Substitutions in a nanobody against a Bartonella Knr4/Smi1-like protein

The target was a Knr4/Smi1-like domain-containing protein from Bartonella, and the sequence used may represent a single domain of it.

Target sequence: MKIYTLDDVAQLVDKYSDRVNFGTADNAVNDVLIEKAEKTLGLQFTSSYKSFLENYGRGEIGCDEILSVHRTDLEIARSDDIVYNHLLDIKNGFARPQQLVVCANDFNEIFYFDYSQFQDGECPLYFRFPSGDPLYYASNFYEFLCKRIIANLE

Starting nanobody (VHH): EVQLVESGGGLVQAGGSLRLSCAASGFSVSDAIMDWYRQAPGKQRVVVASILFEDYALYSNSVKGRFTISRDNAKNTVYLQMNSLKPEDTAVYYCAAWLIYLGGGDDPDYWGQGTQVTVSS

This is the structural model for those sequences.
Amino acid sequence: MKIYTLDDVAQLVDKYSDRVNFGTADNAVNDVLIEKAEKTLGLQFTSSYKSFLENYGRGEIGCDEILSVHRTDLEIARSDDIVYNHLLDIKNGFARPQQLVVCANDFNEIFYFDYSQFQDGECPLYFRFPSGDPLYYASNFYEFLCKRIIANLE
Amino acid sequence: EVQLVESGGGLVQAGGSLRLSCAASGFSVSDAIMDWYRQAPGKQRVVVASILFEDYALYSNSVKGRFTISRDNAKNTVYLQMNSLKPEDTAVYYCAAWLIYLGGGDDPDYWGQGTQVTVSS
Repeated sequence: MKIYTLDDVAQLVDKYSDRVNFGTADNAVNDVLIEKAEKTLGLQFTSSYKSFLENYGRGEIGCDEILSVHRTDLEIARSDDIVYNHLLDIKNGFARPQQLVVCANDFNEIFYFDYSQFQDGECPLYFRFPSGDPLYYASNFYEFLCKRIIANLE
Repeated sequence: EVQLVESGGGLVQAGGSLRLSCAASGFSVSDAIMDWYRQAPGKQRVVVASILFEDYALYSNSVKGRFTISRDNAKNTVYLQMNSLKPEDTAVYYCAAWLIYLGGGDDPDYWGQGTQVTVSS
């Protein structure tokens, strides 16, 4: 069983830079902003997701848009901010218990952290369609990113 | 009855500062997402700042680093501190509220009447 790491993500990001648009140190999210987002959501981000925020701060993989912290231009109709999107999902009745959506795309695939399985600072990711039953996708965010990059090669 | 009343606008020279206030009634600002919008002459109304629960604040790129949104729950008031003002910031500024209980929509649930900010070069 492969254990995915930040280094695995970095290698794919570098190799496929024509399809993968991740941020740099200038986009990195500091601890104070992360803690504010966690408090507002009432949860602890996973270690692998925090690592993405601290090293990249933003990411697009083909049509997959990775939600981040404080990365949105409010003048755009859809925000890239994970907190803002979650609150709007609550207001609009789209939020589901213990699910934190972290990525969506033009094919209506919704990827989320399943917090019902949060343990030791990590939880798995699942995907679903808006009305569909969930399917397991990844054990942590490093695996999720790697799988999404490979999936977008076809 | 829900009301949002903006104040604090005026004429200021470039590089100057203004503080806008939005006094809310009919709901608690602590239970809402509160925005500031602006509308420049001949342009569409656009959001420039939003304050979410736990004082989680978001900004448009055009004002980030210069404007600060905040709220005082005891006074039921939201503020916009505008520093390093530019002529491009000239607009009518509107306070707006999103009430989670009211359900969905693409636009805020309530709007103030606006306050004029004019930045001279």

Residues are numbered sequentially along each chain, without an antibody numbering scheme. The site on the target comprised a helical stretch from K36 to T40, a mostly loop region from V69 to D81, and a helical stretch from V83 to N92. The starting nanobody met it mainly through CDR2, while CDR3 gathered around target K91.

Each variant was made from the current lead, initially the starting design. All structures described here, and all gains, losses and neutral results, were computational estimates rather than measurements.

Variant 1. According to the model, S50V+Y56L+L58K+G103E likely diminished binding by a large margin. In the current lead, binder Y56 lay among target K36, A37, T40, V69 and V83 and hydrogen-bonded to D81, while binder L58 rested on target L74, D81 and Y84. The variant could not be placed reliably. Removing the tyrosine and putting a charge at position 58 may both have hurt, but neither was separated from the other substitutions.

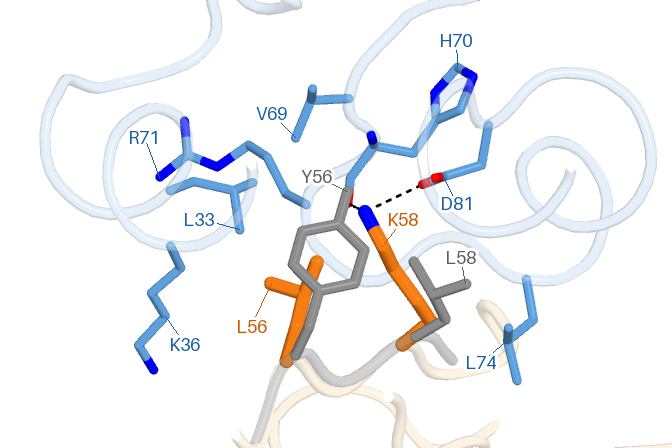
Y56L and L58K near target K36, V69, L74 and D81, with old side chains in gray, new ones in orange and target residues in blue. Each close-up shows one of several predicted models, with close polar atoms joined by dashes; the description keeps to bonds found in a majority of the models.

Variant 2. Against the target, Y56F made for a much worse predicted binder. This CDR2 substitution kept the aromatic ring and removed only the hydroxyl that had bonded to target D81, yet no dependable binding geometry emerged. The ring alone was apparently insufficient, suggesting that the hydrogen bond helped fix it in place.

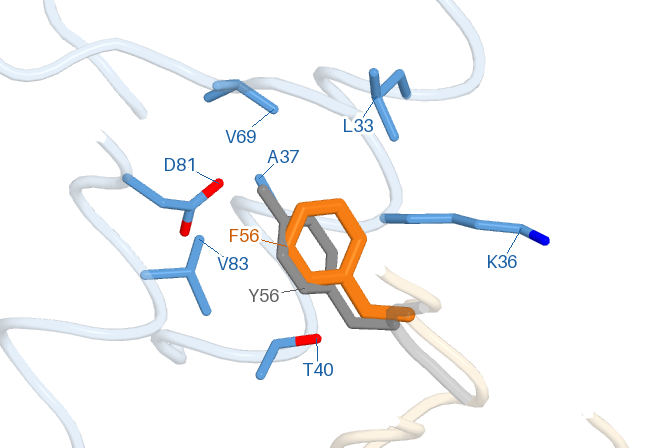
Y56F among target K36, A37, T40, V69, D81 and V83.

Variant 3. Predicted binding under F53W+Y59S+L99I+G104S was severely impaired. Binder F53 in CDR2 had leaned on target L87 and made a backbone hydrogen bond to T40, and binder L99 in CDR3 had made one to target K91. Binder Y59 and G104 had only grazed the site. The new complex was too uncertain to interpret, so crowding by the larger tryptophan remained just one possible cause.

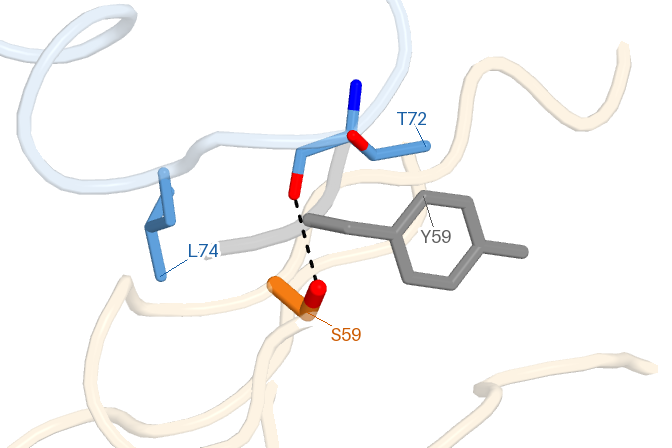
Y59S beside target T72 and L74.

Variant 4. The model indicated that A57I likely had no appreciable effect on binding. This CDR2 alanine had no persistent target contact, and isoleucine only brushed target H70 and R71. The position seemed to have room for a larger side chain but little to offer it, and the substitution was not kept.

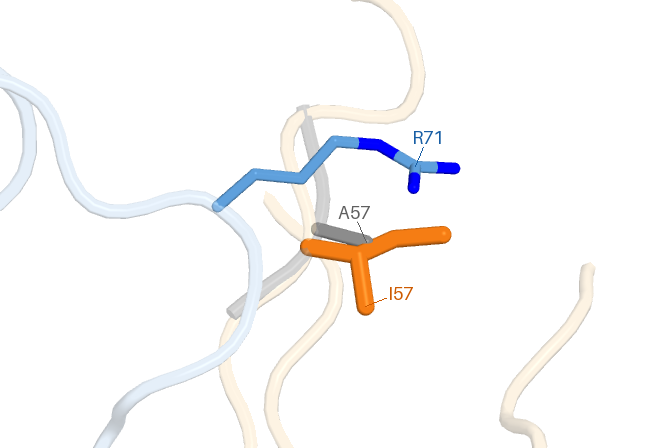
A57I beside target R71.

Variant 5. L58W made for a better binder in the prediction. Leucine at this CDR2 position had contacted target L74, D81 and Y84. Tryptophan instead lay against H70, A77 and R78 and hydrogen-bonded to the backbone of I76. Its broad ring and NH donor plausibly suited a loop offering both a packing surface and a backbone acceptor. Elsewhere, binder S50 gained a hydrogen bond to target R78, and binder Y56 gained contact with target L33 and a bond to the H70 backbone. Contacts of framework V47 and S60 with target L74 and E75, respectively, were lost. This variant became the current lead.

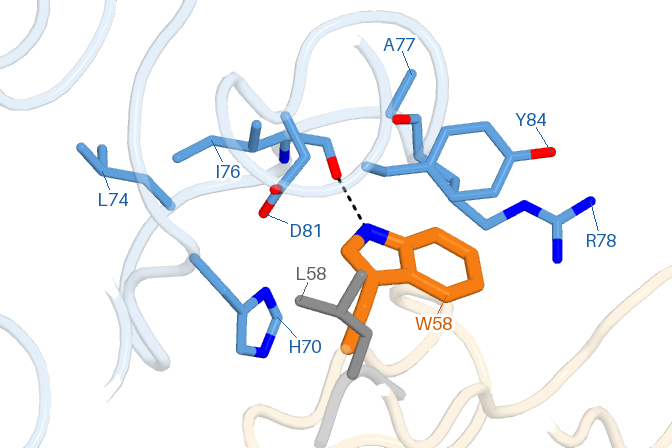
L58W with target H70, L74, I76, A77, R78, D81 and Y84.

Variant 6. Modelled binding under E54D+W58L+W98F+G104P was greatly impaired. The nanobody shifted on the target, and the restored leucine contacted target H70, L74 and Y84 without the bond to I76. Binder D54 met target L87 in place of K39 and T40. In CDR3, F98 only skimmed target R78 where tryptophan had covered L88 and K91, and P104 met target S79. Binder I33 and L52 also lost their respective contacts with target L87 and V83. Giving up W58 probably contributed, though the shift could not be assigned to one substitution.

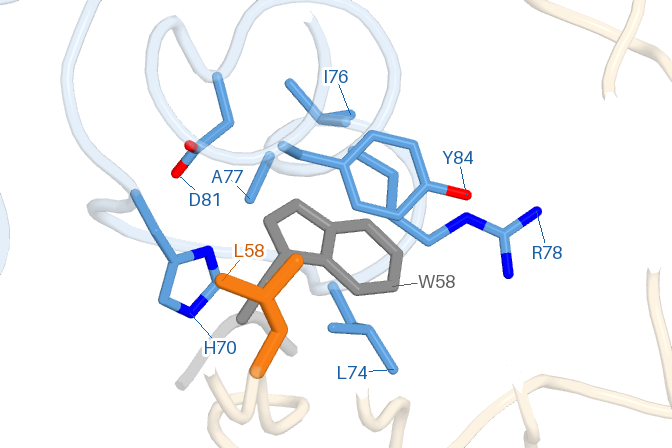
W58L with target H70, L74, I76, R78 and Y84.

Variant 7. By the model's estimate, F53N+E54S+W58Y+D109K likely weakened binding sharply. The substitutions removed the F53 ring from beside target T40 and L87, replaced the tryptophan that bonded to target I76, and took away the acids paired with target K39 and K91. No reliable arrangement was found for the complex. Repulsion between the new CDR3 lysine and target K91 was plausible but was not tested alone.

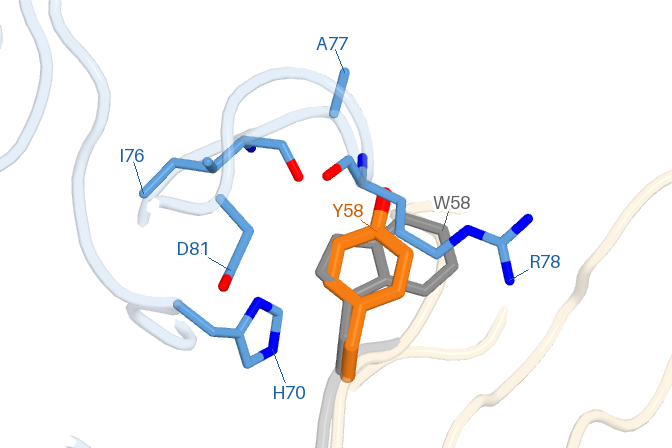
W58Y, overlaid on the earlier design's pose, near target H70, I76, A77 and R78.

Variant 8. L102E left the nanobody an essentially unchanged binder in the calculation. The CDR3 leucine had made only glancing contact with target K91, and glutamate formed no lasting contact at all. Simply placing an acid near that lysine did not produce a salt bridge, and the substitution was not carried forward.

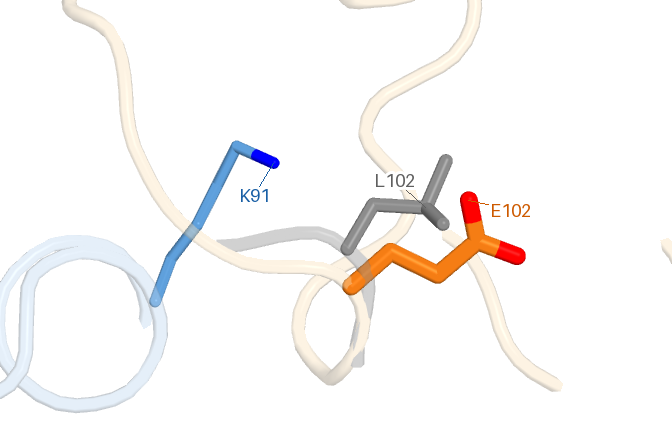
L102E near target K91.

Variant 9. Computed binding under D35N+D55E+Y56F+A57S was heavily impaired. In the current lead, D35 in CDR1 formed a salt bridge with target R78, and binder Y56 bonded to target D81 and the H70 backbone. Binder D55 and A57 were marginal contacts. The variant's position was unresolved. Y56F had been damaging alone in the starting design and may have been enough here, with the loss of charge at position 35 a possible further cost.

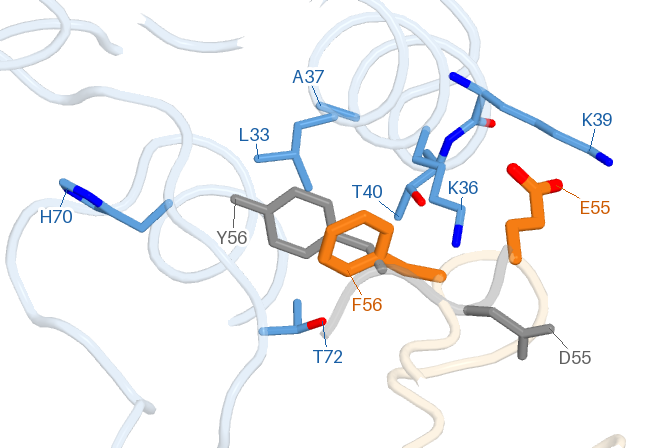
Y56F and D55E near target L33, K36, A37, T40 and H70.

Variant 10. The model suggested that D35S+L52M+F53N+I100P likely reduced binding drastically. Besides removing the acid paired with target R78, it altered the hydrophobic face formed by binder L52 and F53 over target V83, Y84 and L87. Proline may also have distorted CDR3 where I100 had rested on target K91. Without a trustworthy structure, these explanations could not be told apart.

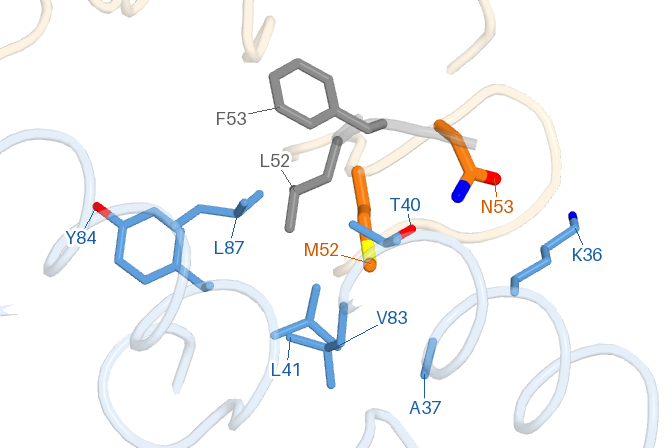
L52M and F53N, overlaid on the earlier design's pose, near target T40, V83, Y84 and L87.

Variant 11. I33M+D35E+I100T+G105D was predicted to make a far poorer binder. In CDR1, I33 had contacted target L87 and D35 had paired with target R78. In CDR3, I100 had lain against target K91, and the G105 backbone had bonded to target N92. The model did not settle on a placement. Altered reach in CDR1, a more polar position 100 or lost glycine flexibility could each have mattered.

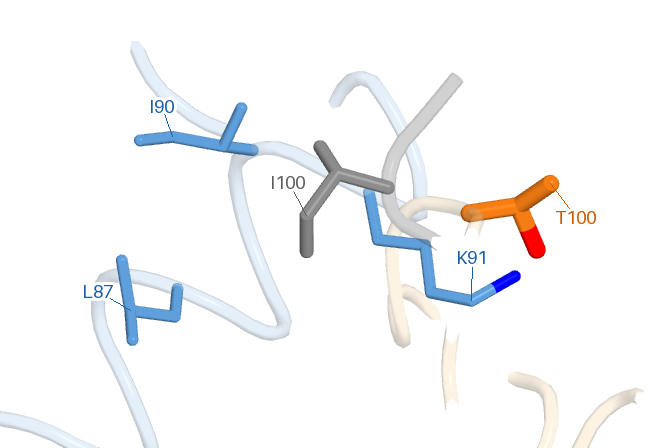
I100T, overlaid on the earlier design's pose, near target L87, I90 and K91.

Variant 12. Under F53N+A57L+G105H+D109Y, expected binding was strongly impaired. The variant gave up the ring that met target L87, the glycine that bonded to target N92 and the acid that paired with target K91, and its own contacts could not be established. F53N had again appeared in a large loss, but always alongside other substitutions, so its role stayed unproven.

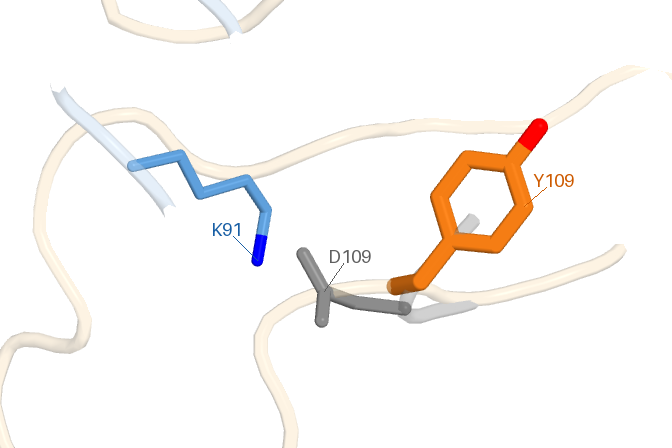
D109Y, overlaid on the earlier design's pose, beside target K91.

Variant 13. Going by the model, I33M+S50V+E54R+L99F likely diminished binding greatly. Valine lacked the hydroxyl with which binder S50 could bond to target R78, and arginine put a positive charge where binder E54 had paired with target K39. Either could have been unfavorable, as could the changes at binder I33 and L99, near target L87 and K91 respectively. No credible complex was available to decide among them.

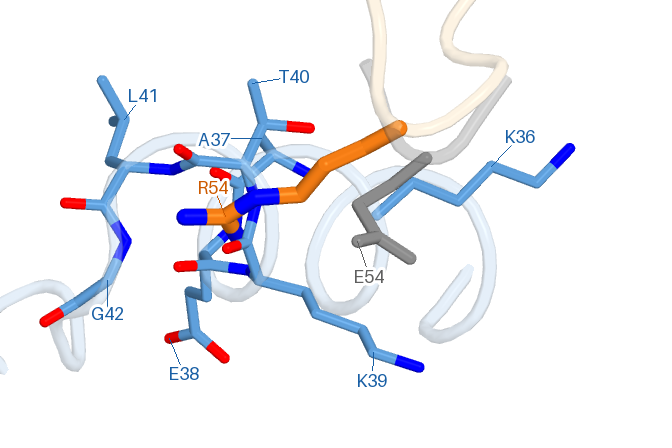
E54R, overlaid on the earlier design's pose, near target K36, K39 and T40.

Variant 14. Against the target, E54L+A57I+W98I+L99D made for a better modelled binder. Binder L54 kept contact with target K39 but lost the salt bridge and the packing against T40, and binder I57 still only grazed target H70. In CDR3, I98 retained target K91 but not L88, and D99 merely brushed K91, without the earlier backbone bond. These local changes did not explain the gain. Elsewhere, binder I33 reached target Y84, binder I100 reached target L87, and the binder D55 backbone bonded to target K36, although binder Y56 lost target L33. Neighboring residues may therefore have seated better, but no single substitution could be credited. All four were carried into the current lead.

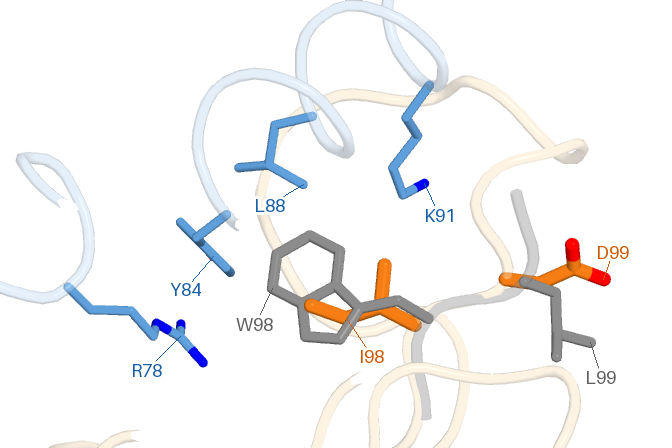
W98I and L99D with target R78, Y84, L88 and K91.

Variant 15. Predicted binding under D55N+Y59F+Y101W+D107Y was much impaired. Binder D55 had bonded through its backbone to target K36, while binder Y59, Y101 and D107 had only lightly touched target H70, I90 and K91, respectively. The variant had no well-defined placement, and the old contacts did little to explain so large a loss. Removing acids near target lysines was one possibility.

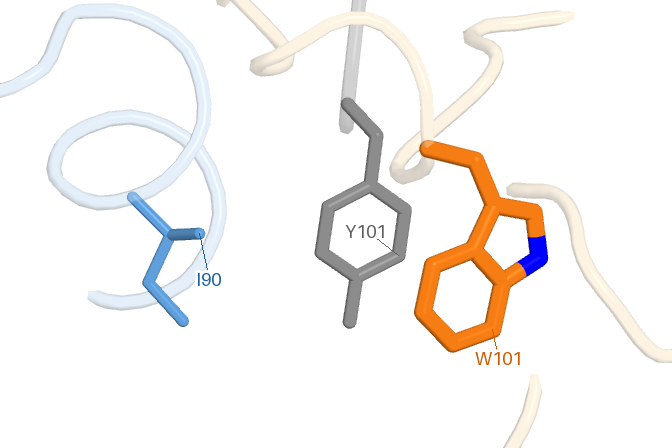
Y101W, overlaid on the earlier design's pose, beside target I90.

Variant 16. From the model's results, D35E likely caused a large drop in binding. The longer CDR1 acid kept the salt bridge to target R78 and added a hydrogen bond to Y84. Binder I100 gained a backbone bond with target K91, and binder Y101 gained contact with target I90. In CDR2, however, S50 lost its bond to target R78, L52 lost target V83, and F53 lost its backbone bond to target T40. The extra methylene seemed to preserve the charge pair at the expense of the CDR2 fit.

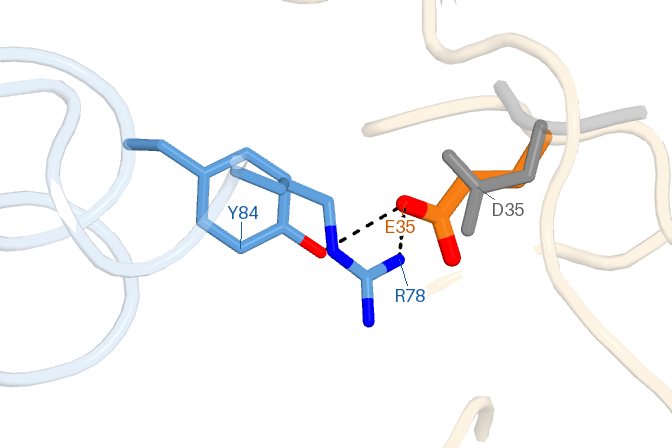
D35E with target R78 and Y84.

Variant 17. G104P made for a binder of about the same predicted strength. Like glycine, proline at this CDR3 position only skimmed target K91 and N92. A backbone hydrogen bond to K91 was gained at binder D99 and lost at binder G105, perhaps an even exchange. The current lead was retained.

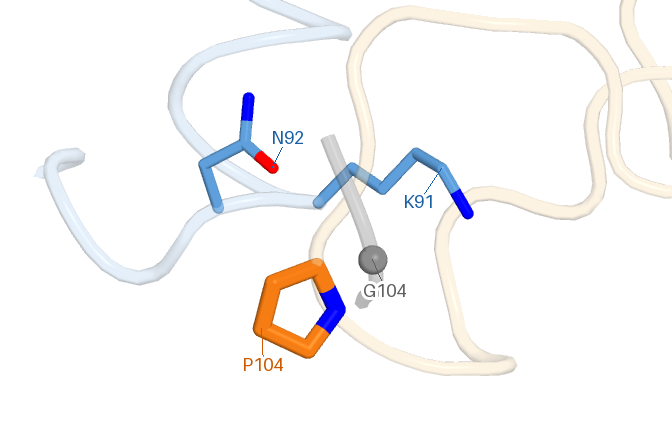
G104P near target K91 and N92.

The best design overall was variant 14, which carried E54L+A57I+L58W+W98I+L99D relative to the start. It was predicted to bind far better than the starting nanobody, and its interface was modelled with confidence.

Final sequence: EVQLVESGGGLVQAGGSLRLSCAASGFSVSDAIMDWYRQAPGKQRVVVASILFLDYIWYSNSVKGRFTISRDNAKNTVYLQMNSLKPEDTAVYYCAAIDIYLGGGDDPDYWGQGTQVTVSS

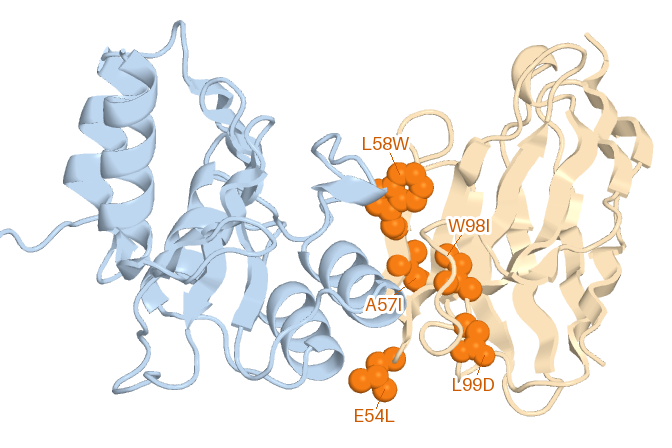
The final complex, with the target in pale blue, the binder in pale orange and the side chains that differ from the start as orange spheres.

For this target, the predictions favored an interface built around two CDR2 aromatics that could also donate hydrogen bonds. Tyrosine at binder position 56 sat among target K36, A37, V69 and V83 and bonded to D81 and the H70 backbone. Tryptophan at 58 covered target H70, A77 and R78 and bonded to the I76 backbone. In CDR1, the short acid D35 was preferred opposite target R78, which binder Y37, V47 and S50 also contacted. Single substitutions supported the choices at 35, 56 and 58.

Less directly, the predictions favored hydrophobic side chains at binder positions 33, 52, 53 and 100 over the patch formed by target V83, Y84 and L87. They also favored a CDR3 that held target K91 and N92 through I98, I100, the G103 and G105 backbones, D106 and the D109 salt bridge. Binder positions 57, 102 and 104 tolerated the single substitutions tried, and a salt bridge from position 54 was dispensable in the final combination. The changes most clearly to avoid were removing the Y56 hydroxyl and lengthening D35, both chemically conservative and both predicted to be very costly. Polar replacements for F53 and positive charges facing target K39 or K91 also looked unfavorable, though they were seen only in combinations.